# Shaping a Nanobody Against HybE

A tryptophan on a strand, accompanied by methionine, leucines and a helix bearing an aspartate, marks this binding site on HybE, a [NiFe]-hydrogenase assembly chaperone from Pseudomonadota.

Target sequence: MSDKAPTSWQFDPASALMQRCSAMSEGLPVNPALTAEVCWCVKERGDWLAGGIAPGFVRIFLLPGGGELWGDIPLGQQRYLALGSMDWRFVAAHDSELGDYQYVDLVQPISQVLGMAAARLLVGDARLALGLGAPVAVVGDEPRQPVSRRGFLRALSGRR

Starting nanobody: QVQLVESGGGLVQAGGSLRLSCAASGNLFSINTMGWYRQTPGSQRELVATIRRDKVLPAGNTNYVDSVKGRFTISGDNAKNTVYLQMSSLKPEDTAVYYCNLDWGFVGGRGEYDYWGQGTQVTVSS

A model of the two together, with the target as the first chain:
């Protein structure tokens, strides 16, 4: 018996995600300078986060691994998930081969990305902003400074 | 994690020039916006100029407040993690504390890394 789309990924899903990135670009505006690539894929608190590039997007992916980051939401709905020092807008989606996943778009429109080198840098920046490292047995965390709610006040300060 | 250090301020006669520098240290993201704001006592900080930086793209979009267009130029040196404000044809109304700012975000991200320098005084005498 073969599973088309596992309910929960027990092993690193990077290869499966890589195989689906081009199909996920169907129906989106595409940037012909971009090709499919999964730049990183890590297990975080029992679920999978990945950074990926395709002709239609530069994205962070969340795939269920049975952990605490994944939370079911209806297809097409979104939720914010605090990771690192930011709140990330995850959108619920489904792929016939990959199953349920959630994603964050890092850039719009996709034409702003000059090529693969720029896309890889953006995905790398996102990994840092998510607070992801190569964690092994960690002795303790440093407290983070409070995140400012400056987005609204930024408009009042005269920023574009 | 990021520190911004301004330099280049000082006293200059009207019509003169100054070049401000802002050096960023720490782990910089590859795509960010840096810029200059200024403030006089009793007023809110005012945007002066911004530049969007990308390590792999050509020099990014710049933006200026109308009162400095044609007189001030913002530029960057990615190798030194430094931005510059070349100020020319200075007027007494340009007198202010000038602050360097670094800001970044993603389309799908909410929350900010919004860093400020300590400021450098620019005084333009008549």
């Amino acid at each position: 018996m073969s599973d088309k789309a596992p309910t929960s990924w027990q092993f690193d899903p990077a290869s499966a995600l890589m195989q689906r990135c081009s199909a996920m670009s169907e129906g989106l505006p595409v940037n012909p300078a971009l090709t499919a690539e999964v730049c990183w894929c890590v297990k975080e608190r029992g679920d999978w986060l990945a950074g990926g590039i395709a002709p239609g997007f530069v994205r962070i992916f969340l795939l269920p691994g049975g952990g605490e980051l994944w939370g079911d939401i209806p297809l097409g709905q979104q939720r914010y998930l605090a990771l690192g020092s930011m709140d990330w807008r995850f959108v619920a989606a489904h792929d016939s081969e990959l199953g349920d996943y959630q994603y964050v778009d890092l850039v719009q429109p996709i034409s702003q990305v000059l090529g693969m080198a720029a896309a890889r840098l953006l995905v790398g920046d996102a990994r840092l902003a998510l607070g992801l490292g190569a964690p092994v047995a960690v002795v303790g965390d440093e407290p983070r400074q409070p995140v400012s709610r400056r987005g609204f006040l930024r408009a009042l300060s005269g920023r574009r | 994690q990021v520190q911004l250090v301004e330099s280049g301020g000082g006293l200059v006669q009207a019509g003169g020039s100054l070049r401000l520098s802002c050096a960023a240290s720490g782990n910089l993201f590859s795509i960010n916006t840096m810029g200059w704001y200024r403030q006089t006592p009793g007023s809110q900080r005012e945007l002066v100029a911004t530049i969007r930086r990308d390590k792999v793209l050509p020099a990014g979009n710049t933006n200026y407040v109308d009162s400095v267009k044609g007189r001030f130029t913002i530029s960057g040196d990615n190798a030194k993690n430094t931005v510059y404000l070349q100020m020319s044809s200075l007027k007494p109304e340009d007198t202010a504390v000038y602050y360097c700012n670094l800001d970044w975000g993603f389309v799908g991200g909410r929350g900010e890394y919004d860093y400020w320098g300590q400021g450098t005084q620019v005084t333009v005498s008549s």

All structures and binding outcomes here are computed, not measured. Numbering is sequential along each chain and follows no antibody scheme.

Initially, the binder's CDR3 loop sets Phe106 against target Trp88 and its neighbours, CDR1 meets target Asp125, and CDR2 reaches target Leu114 and Leu121. Each round mutates the incumbent, the best binder so far.

## Round 1

Ser30Thr + Ile31Leu + Asn101Asp + Glu112Ser alters CDR1 and CDR3. Binder Ser30 and Ile31 hydrogen-bond to target Asp125, Asn101 has no steady contact, and Glu112 pairs with target Arg150.

The predicted effect is neutral, and the incumbent stays. In a shifted pose, Thr30 still holds target Asp125, while Leu31's new packing on target Leu122 may offset the lost salt bridge.

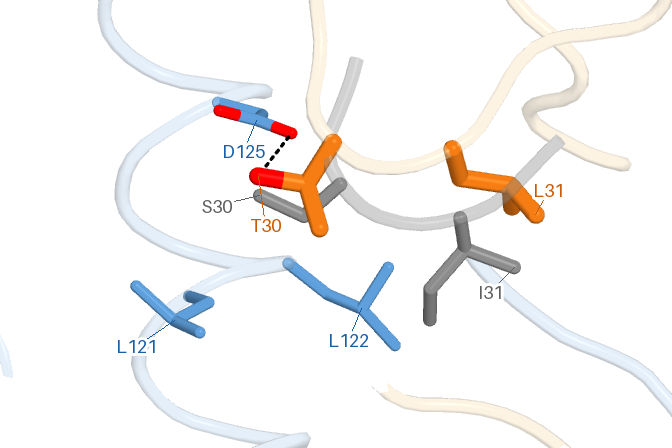
Ser30Thr + Ile31Leu, with old side chains gray, new ones orange, and target Leu121, Leu122 and Asp125 blue. Throughout, dashed lines are the polar contacts of just the one model drawn; the description keeps to bonds found in a majority of the models.

## Round 2

In Phe29Lys + Asp103Asn, the outgoing ring lies against target Asp125 and Ala129, and the outgoing acid pairs with target Arg154 and Arg159.

The combination is expected to hurt. No reliable pose emerges, so lost aromatic packing and lost charge pairing are only candidate causes.

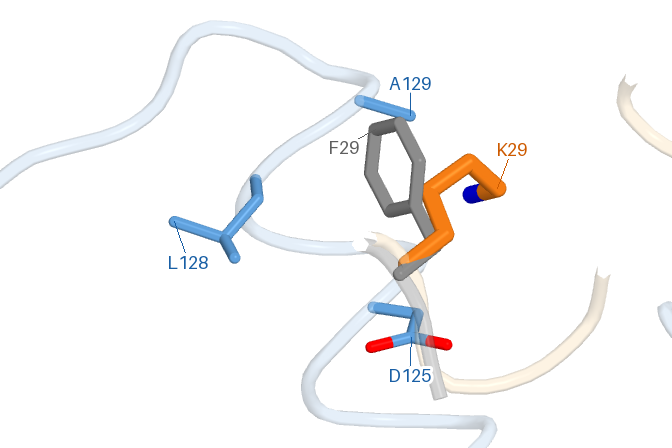
Phe29Lys, laid onto the earlier pose, beside target Asp125, Leu128 and Ala129.

## Round 3

Pro58Arg + Gly111Asn replaces a CDR2 proline with no steady contact and a CDR3 glycine that grazes target Met86.

A predicted gain makes this the incumbent. The pose shifts, and Arg58 hydrogen-bonds to the backbone of target Ser111 and Gln112 while packing against Gln112 and Leu114. Binder Val56 gains a backbone bond to target Leu114. Better CDR2 anchoring is plausible, although neither mutation is tested alone.

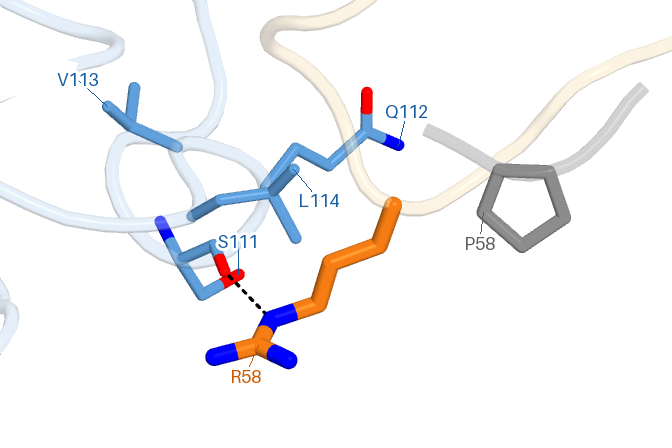
Pro58Arg, with the old binder laid onto the new pose, beside target Ser111, Gln112 and Leu114.

## Round 4

Gly108Gln + Tyr113Gly changes CDR3. Binder Gly108 bonds backbone to backbone with target Arg89 and Asp105, and Tyr113 rests on target Pro146, Val147 and Ser148.

The predicted effect is negative, and the variant cannot be placed confidently. A side chain at 108 may crowd the target strands, and removing the tyrosine ring may cost packing.

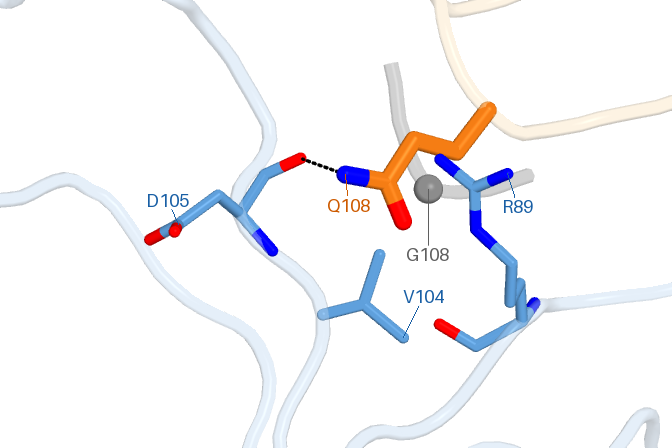
Gly108Gln beside target Arg89, Val104 and Asp105.

## Round 5

Leu57Trp + Gly108Pro + Glu112Asp changes the same glycine, a leucine touching target Val107, Gln112 and Val113, and a glutamate near target Asp87 that bonds to target Arg149's backbone.

A large predicted loss follows, without a dependable pose. Proline lacks a backbone NH and could disrupt strand pairing, though the bulky tryptophan may also contribute.

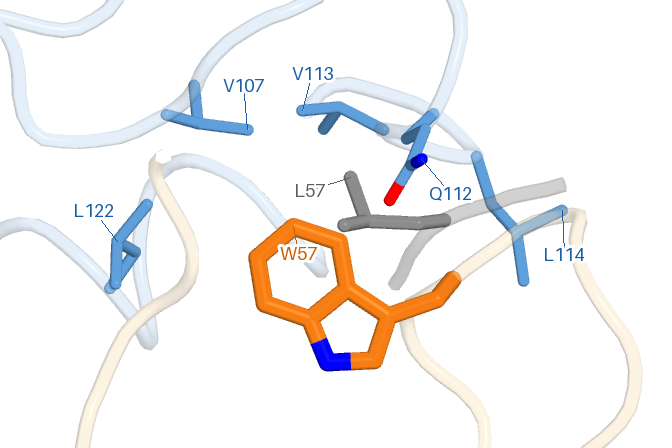
Leu57Trp near target Val107, Gln112 and Val113.

## Round 6

Val56Leu + Arg58Pro + Val107Thr + Asn111Gly reverses round 3 and replaces two valines. Binder Val56 touches target Ala118, Leu121 and Leu122, while binder Val107 lies along target Leu106 to Gln108, bonding to Leu106's backbone.

This set is expected to hurt greatly. The pose is uncertain, but CDR2 may lose its anchoring, and threonine's hydroxyl may suit its nonpolar neighbours poorly.

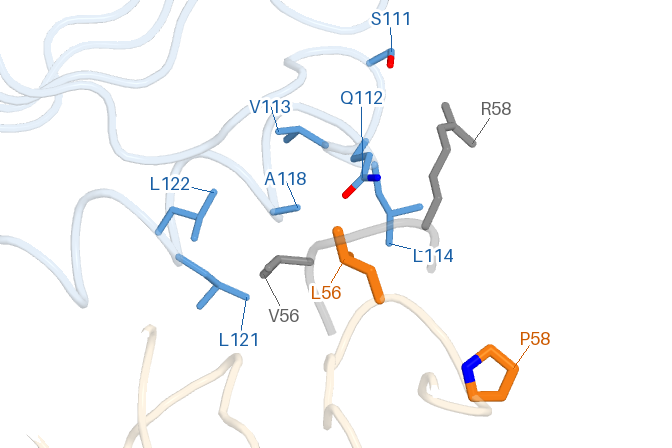
Val56Leu + Arg58Pro, laid onto the earlier pose, near target Gln112, Leu114, Ala118 and Leu122.

## Round 7

Val107Met + Tyr113Trp enlarges binder residues lying against target Leu106 to Gln108 and Pro146 to Ser148, respectively.

The result is a predicted loss. Either side chain could be too large, but there is no trustworthy pose to show it.

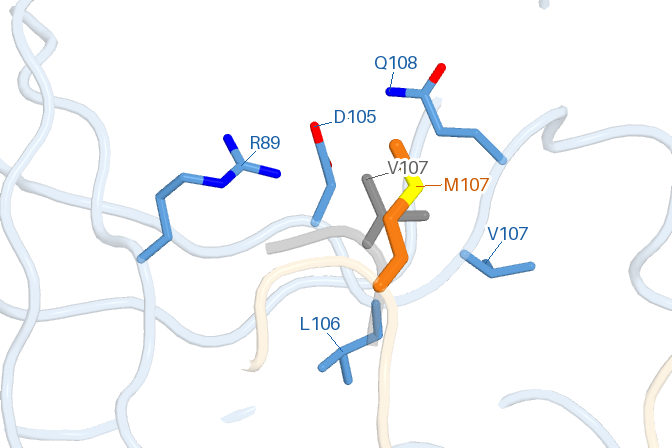
Binder Val107Met beside target Leu106, Val107 and Gln108.

## Round 8

Asp103Arg + Trp104Phe + Val107Pro + Gly109Met reworks CDR3. Binder Asp103 pairs with target Arg149, Trp104 touches target Met86, Val107 bonds to target Leu106, and Gly109 skims target Met86 to Trp88.

The predicted effect is positive, and all four carry forward. In the shifted pose, Met109 packs against target Met86 and Trp88, and Phe104 against target Met86 and Ala129. Pro107 stays against target Leu106 without the backbone bond, and Arg103 has no steady partner. Added hydrophobic contact may outweigh the lost polar interactions.

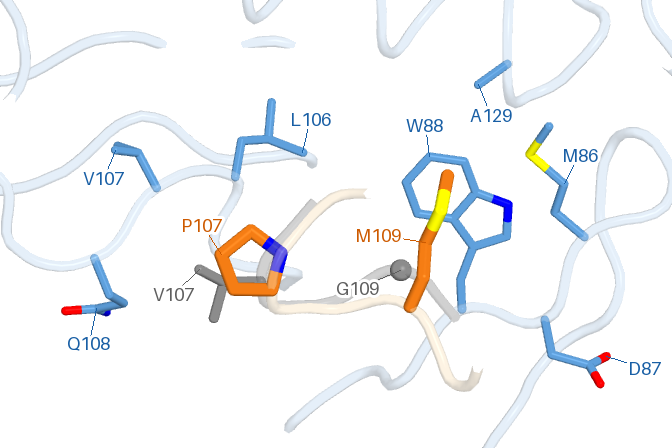
Val107Pro + Gly109Met near target Met86, Trp88 and Leu106.

## Round 9

Phe29Leu + Tyr113Asn replaces two rings. Binder Phe29 covers target Asp125, Leu128 and Ala129; Tyr113 now touches target Met86 and bonds to target Asp87's backbone.

The predicted loss is large. The pose moves, Leu29 reaches only target Asp125, Asn113 has no steady contact, and binder Gly108 loses its bond to target Asp105. The smaller side chains probably cover this surface less well.

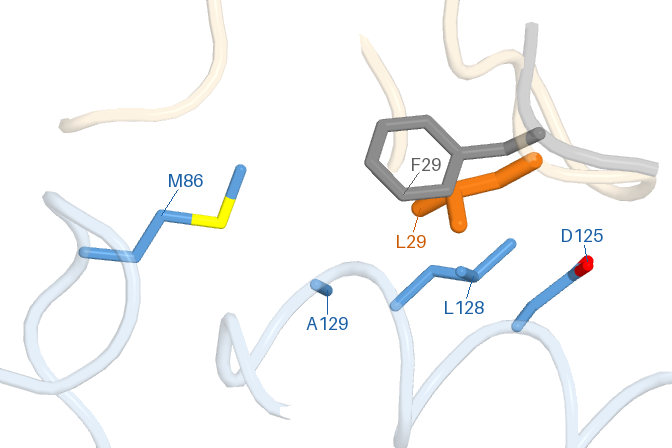
Phe29Leu beside target Met86, Asp125, Leu128 and Ala129.

## Round 10

Asp54Ser + Asn111Gly changes two binder residues without steady target contacts.

The pair is expected to help and joins the incumbent. Gly111 merely brushes target Met86, and the shifted pose sheds some contacts elsewhere, so the contacts do not explain the gain.

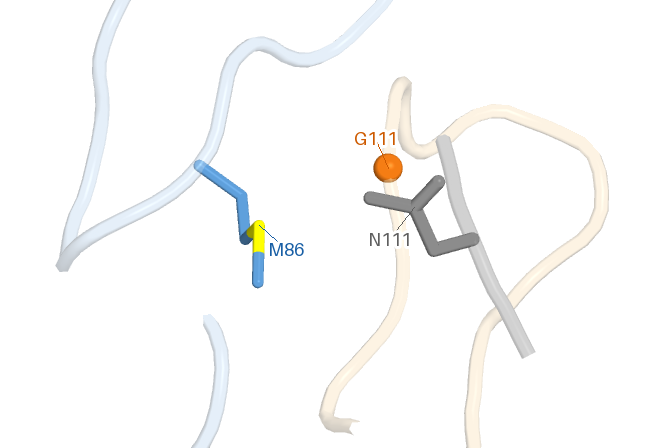
Asn111Gly beside target Met86.

## Round 11

Leu28Ile + Phe29Leu alters CDR1, where Leu28 has no steady partner and Phe29 now rests on target Asp125.

The predicted effect is negative. The pose shifts, with Ile28 still unengaged and Leu29 on target Asp125. Losing the ring is a possible cause, although the contacts show no clear penalty.

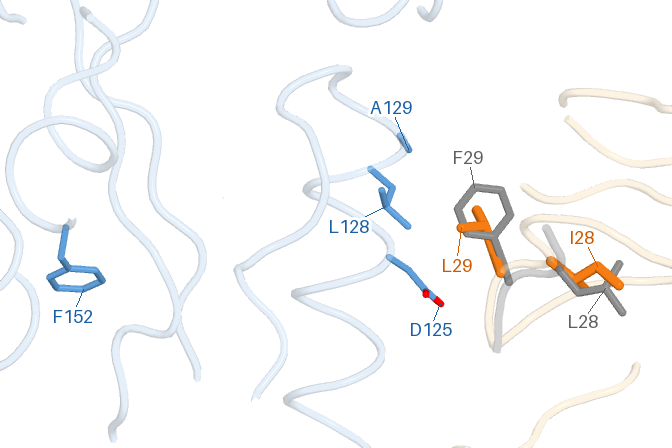
Leu28Ile + Phe29Leu with target Asp125, Leu128, Ala129 and Phe152.

## Round 12

Phe29Leu + Arg58Lys replaces the ring on target Asp125 and the arginine bonded to target Ser111 and Gln112.

This brings a predicted loss. Lys58 preserves those bonds, and Leu29 still meets target Asp125. Suspicion falls on the recurring Phe29Leu, without clearing lysine.

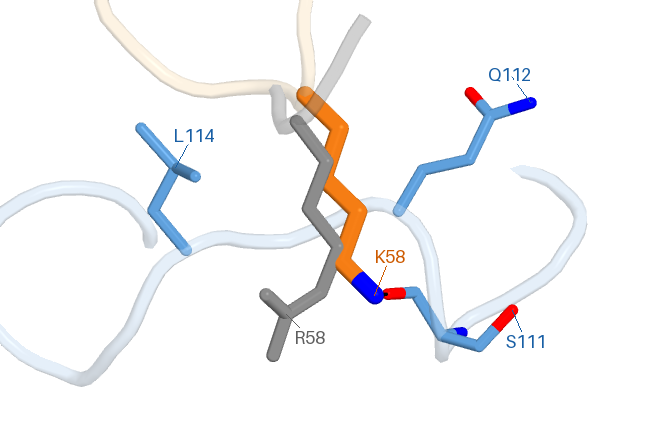
Arg58Lys beside target Ser111, Gln112 and Leu114.

## Round 13

Leu28Ile + Phe29Leu + Arg58Lys combines the previous two rounds, starting from the same contacts with target Asp125, Ser111 and Gln112.

Together they are expected to hurt. The pose shifts, and Lys58 holds target Gln112 but loses Ser111. Every variant with Leu29 fares worse, suggesting that leucine is a poor substitute for the ring.

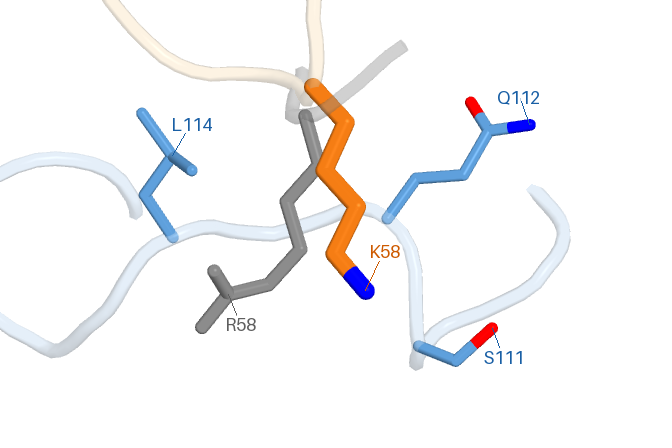
Arg58Lys in this combination, with target Ser111, Gln112 and Leu114.

## Round 14

Ile31Arg + Phe106Tyr changes an isoleucine on target Leu122 and the ring lying among target Trp88, Leu106, Asp125 and Ala126.

The predicted effect is strongly negative. In a shifted pose, Arg31 and Tyr106 hydrogen-bond to the backbones of target Leu106 and Ala126, respectively. These bonds may not repay the cost of stripping water from polar groups in a largely hydrophobic patch; either mutation could be responsible.

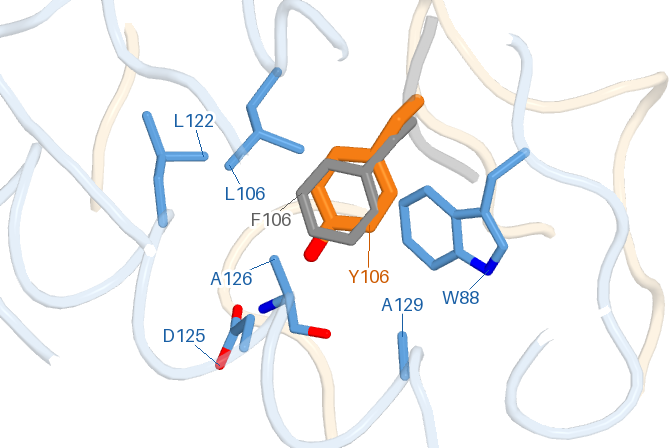
Phe106Tyr among target Trp88, Leu106, Leu122 and Ala126.

## Round 15

Pro107Val + Met109Gly restores two starting residues. Binder Pro107 touches target Leu106, and Met109 lies against target Met86 and Trp88.

The outcome is a predicted loss. Backbone bonds to target Leu106 and Asp105 return, but Gly109 makes only glancing contact, and binder Arg110 loses its salt bridge to target Asp87. This supports Pro107 and Met109 as a pair, perhaps through loop rigidity and packing.

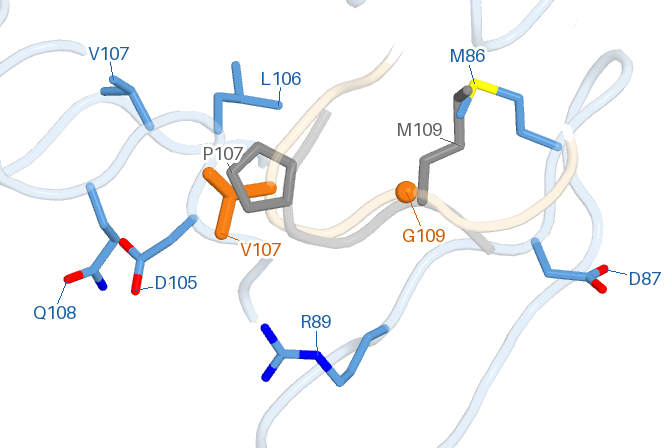
Pro107Val + Met109Gly near target Met86, Asp87, Asp105 and Leu106.

## Round 16

Leu28Val + Phe29Tyr + Leu57Ile changes the unengaged Leu28, the ring on target Asp125, and a leucine against target Gln112 and Val113.

A predicted gain carries all three forward. Tyr29 spans target Met86, Asp125 and Ala129, Ile57 touches target Gln112, and Val28 remains unengaged. Binder Gly108 regains its bond to target Asp105, while Arg58 loses its bonds to target Ser111 and Gln112. Broader aromatic coverage would fit the other results at position 29, but tyrosine is not tested alone.

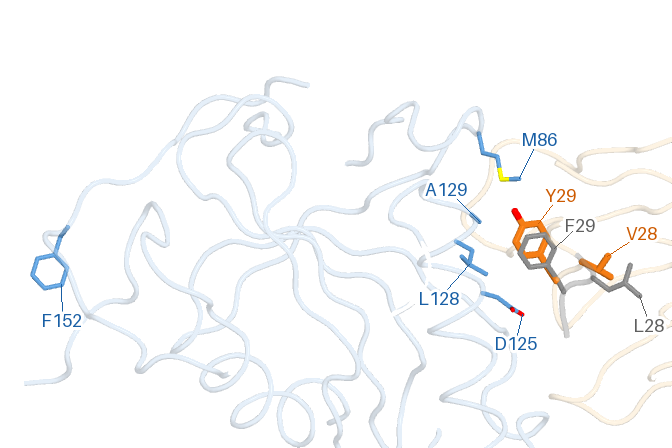
Leu28Val + Phe29Tyr near target Met86, Asp125 and Ala129.

## What HybE wants from a binder

The round 16 design is the overall best, with a large predicted gain over the start and a moderately confident modelled interface. It carries Leu28Val + Phe29Tyr + Asp54Ser + Leu57Ile + Pro58Arg + Asp103Arg + Trp104Phe + Val107Pro + Gly109Met.

Final nanobody: QVQLVESGGGLVQAGGSLRLSCAASGNVYSINTMGWYRQTPGSQRELVATIRRSKVIRAGNTNYVDSVKGRFTISGDNAKNTVYLQMSSLKPEDTAVYYCNLRFGFPGMRGEYDYWGQGTQVTVSS

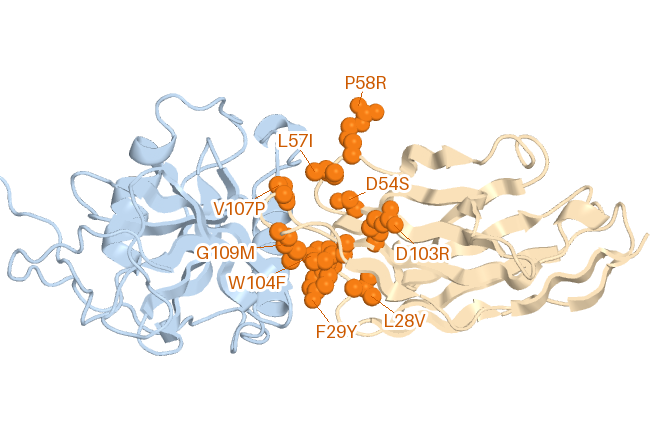
The final complex, with the target pale blue, the binder pale orange, and side chains differing from the start as orange spheres.

The predictions favor a hydrophobic CDR3 over target Met86, Trp88 and Leu106, built from binder Phe104, Phe106, Pro107 and Met109. They keep binder Gly108 for backbone pairing with target Arg89 and Asp105, Arg110 for a salt bridge to target Asp87, and Tyr113 against target Met86.

Along the target's helical surface, they favor an aromatic ring at binder position 29, a small hydroxyl side chain at 30 for target Asp125, and compact nonpolar residues at 56 and 57.

They disfavor leucine or lysine at binder position 29, glutamine or proline at 108, replacing Tyr113, and added polarity at 31 and 106, although each warning comes from combined mutations. On this surface, extra hydrogen bonds appear to be a poor trade for well-fitted hydrophobic packing.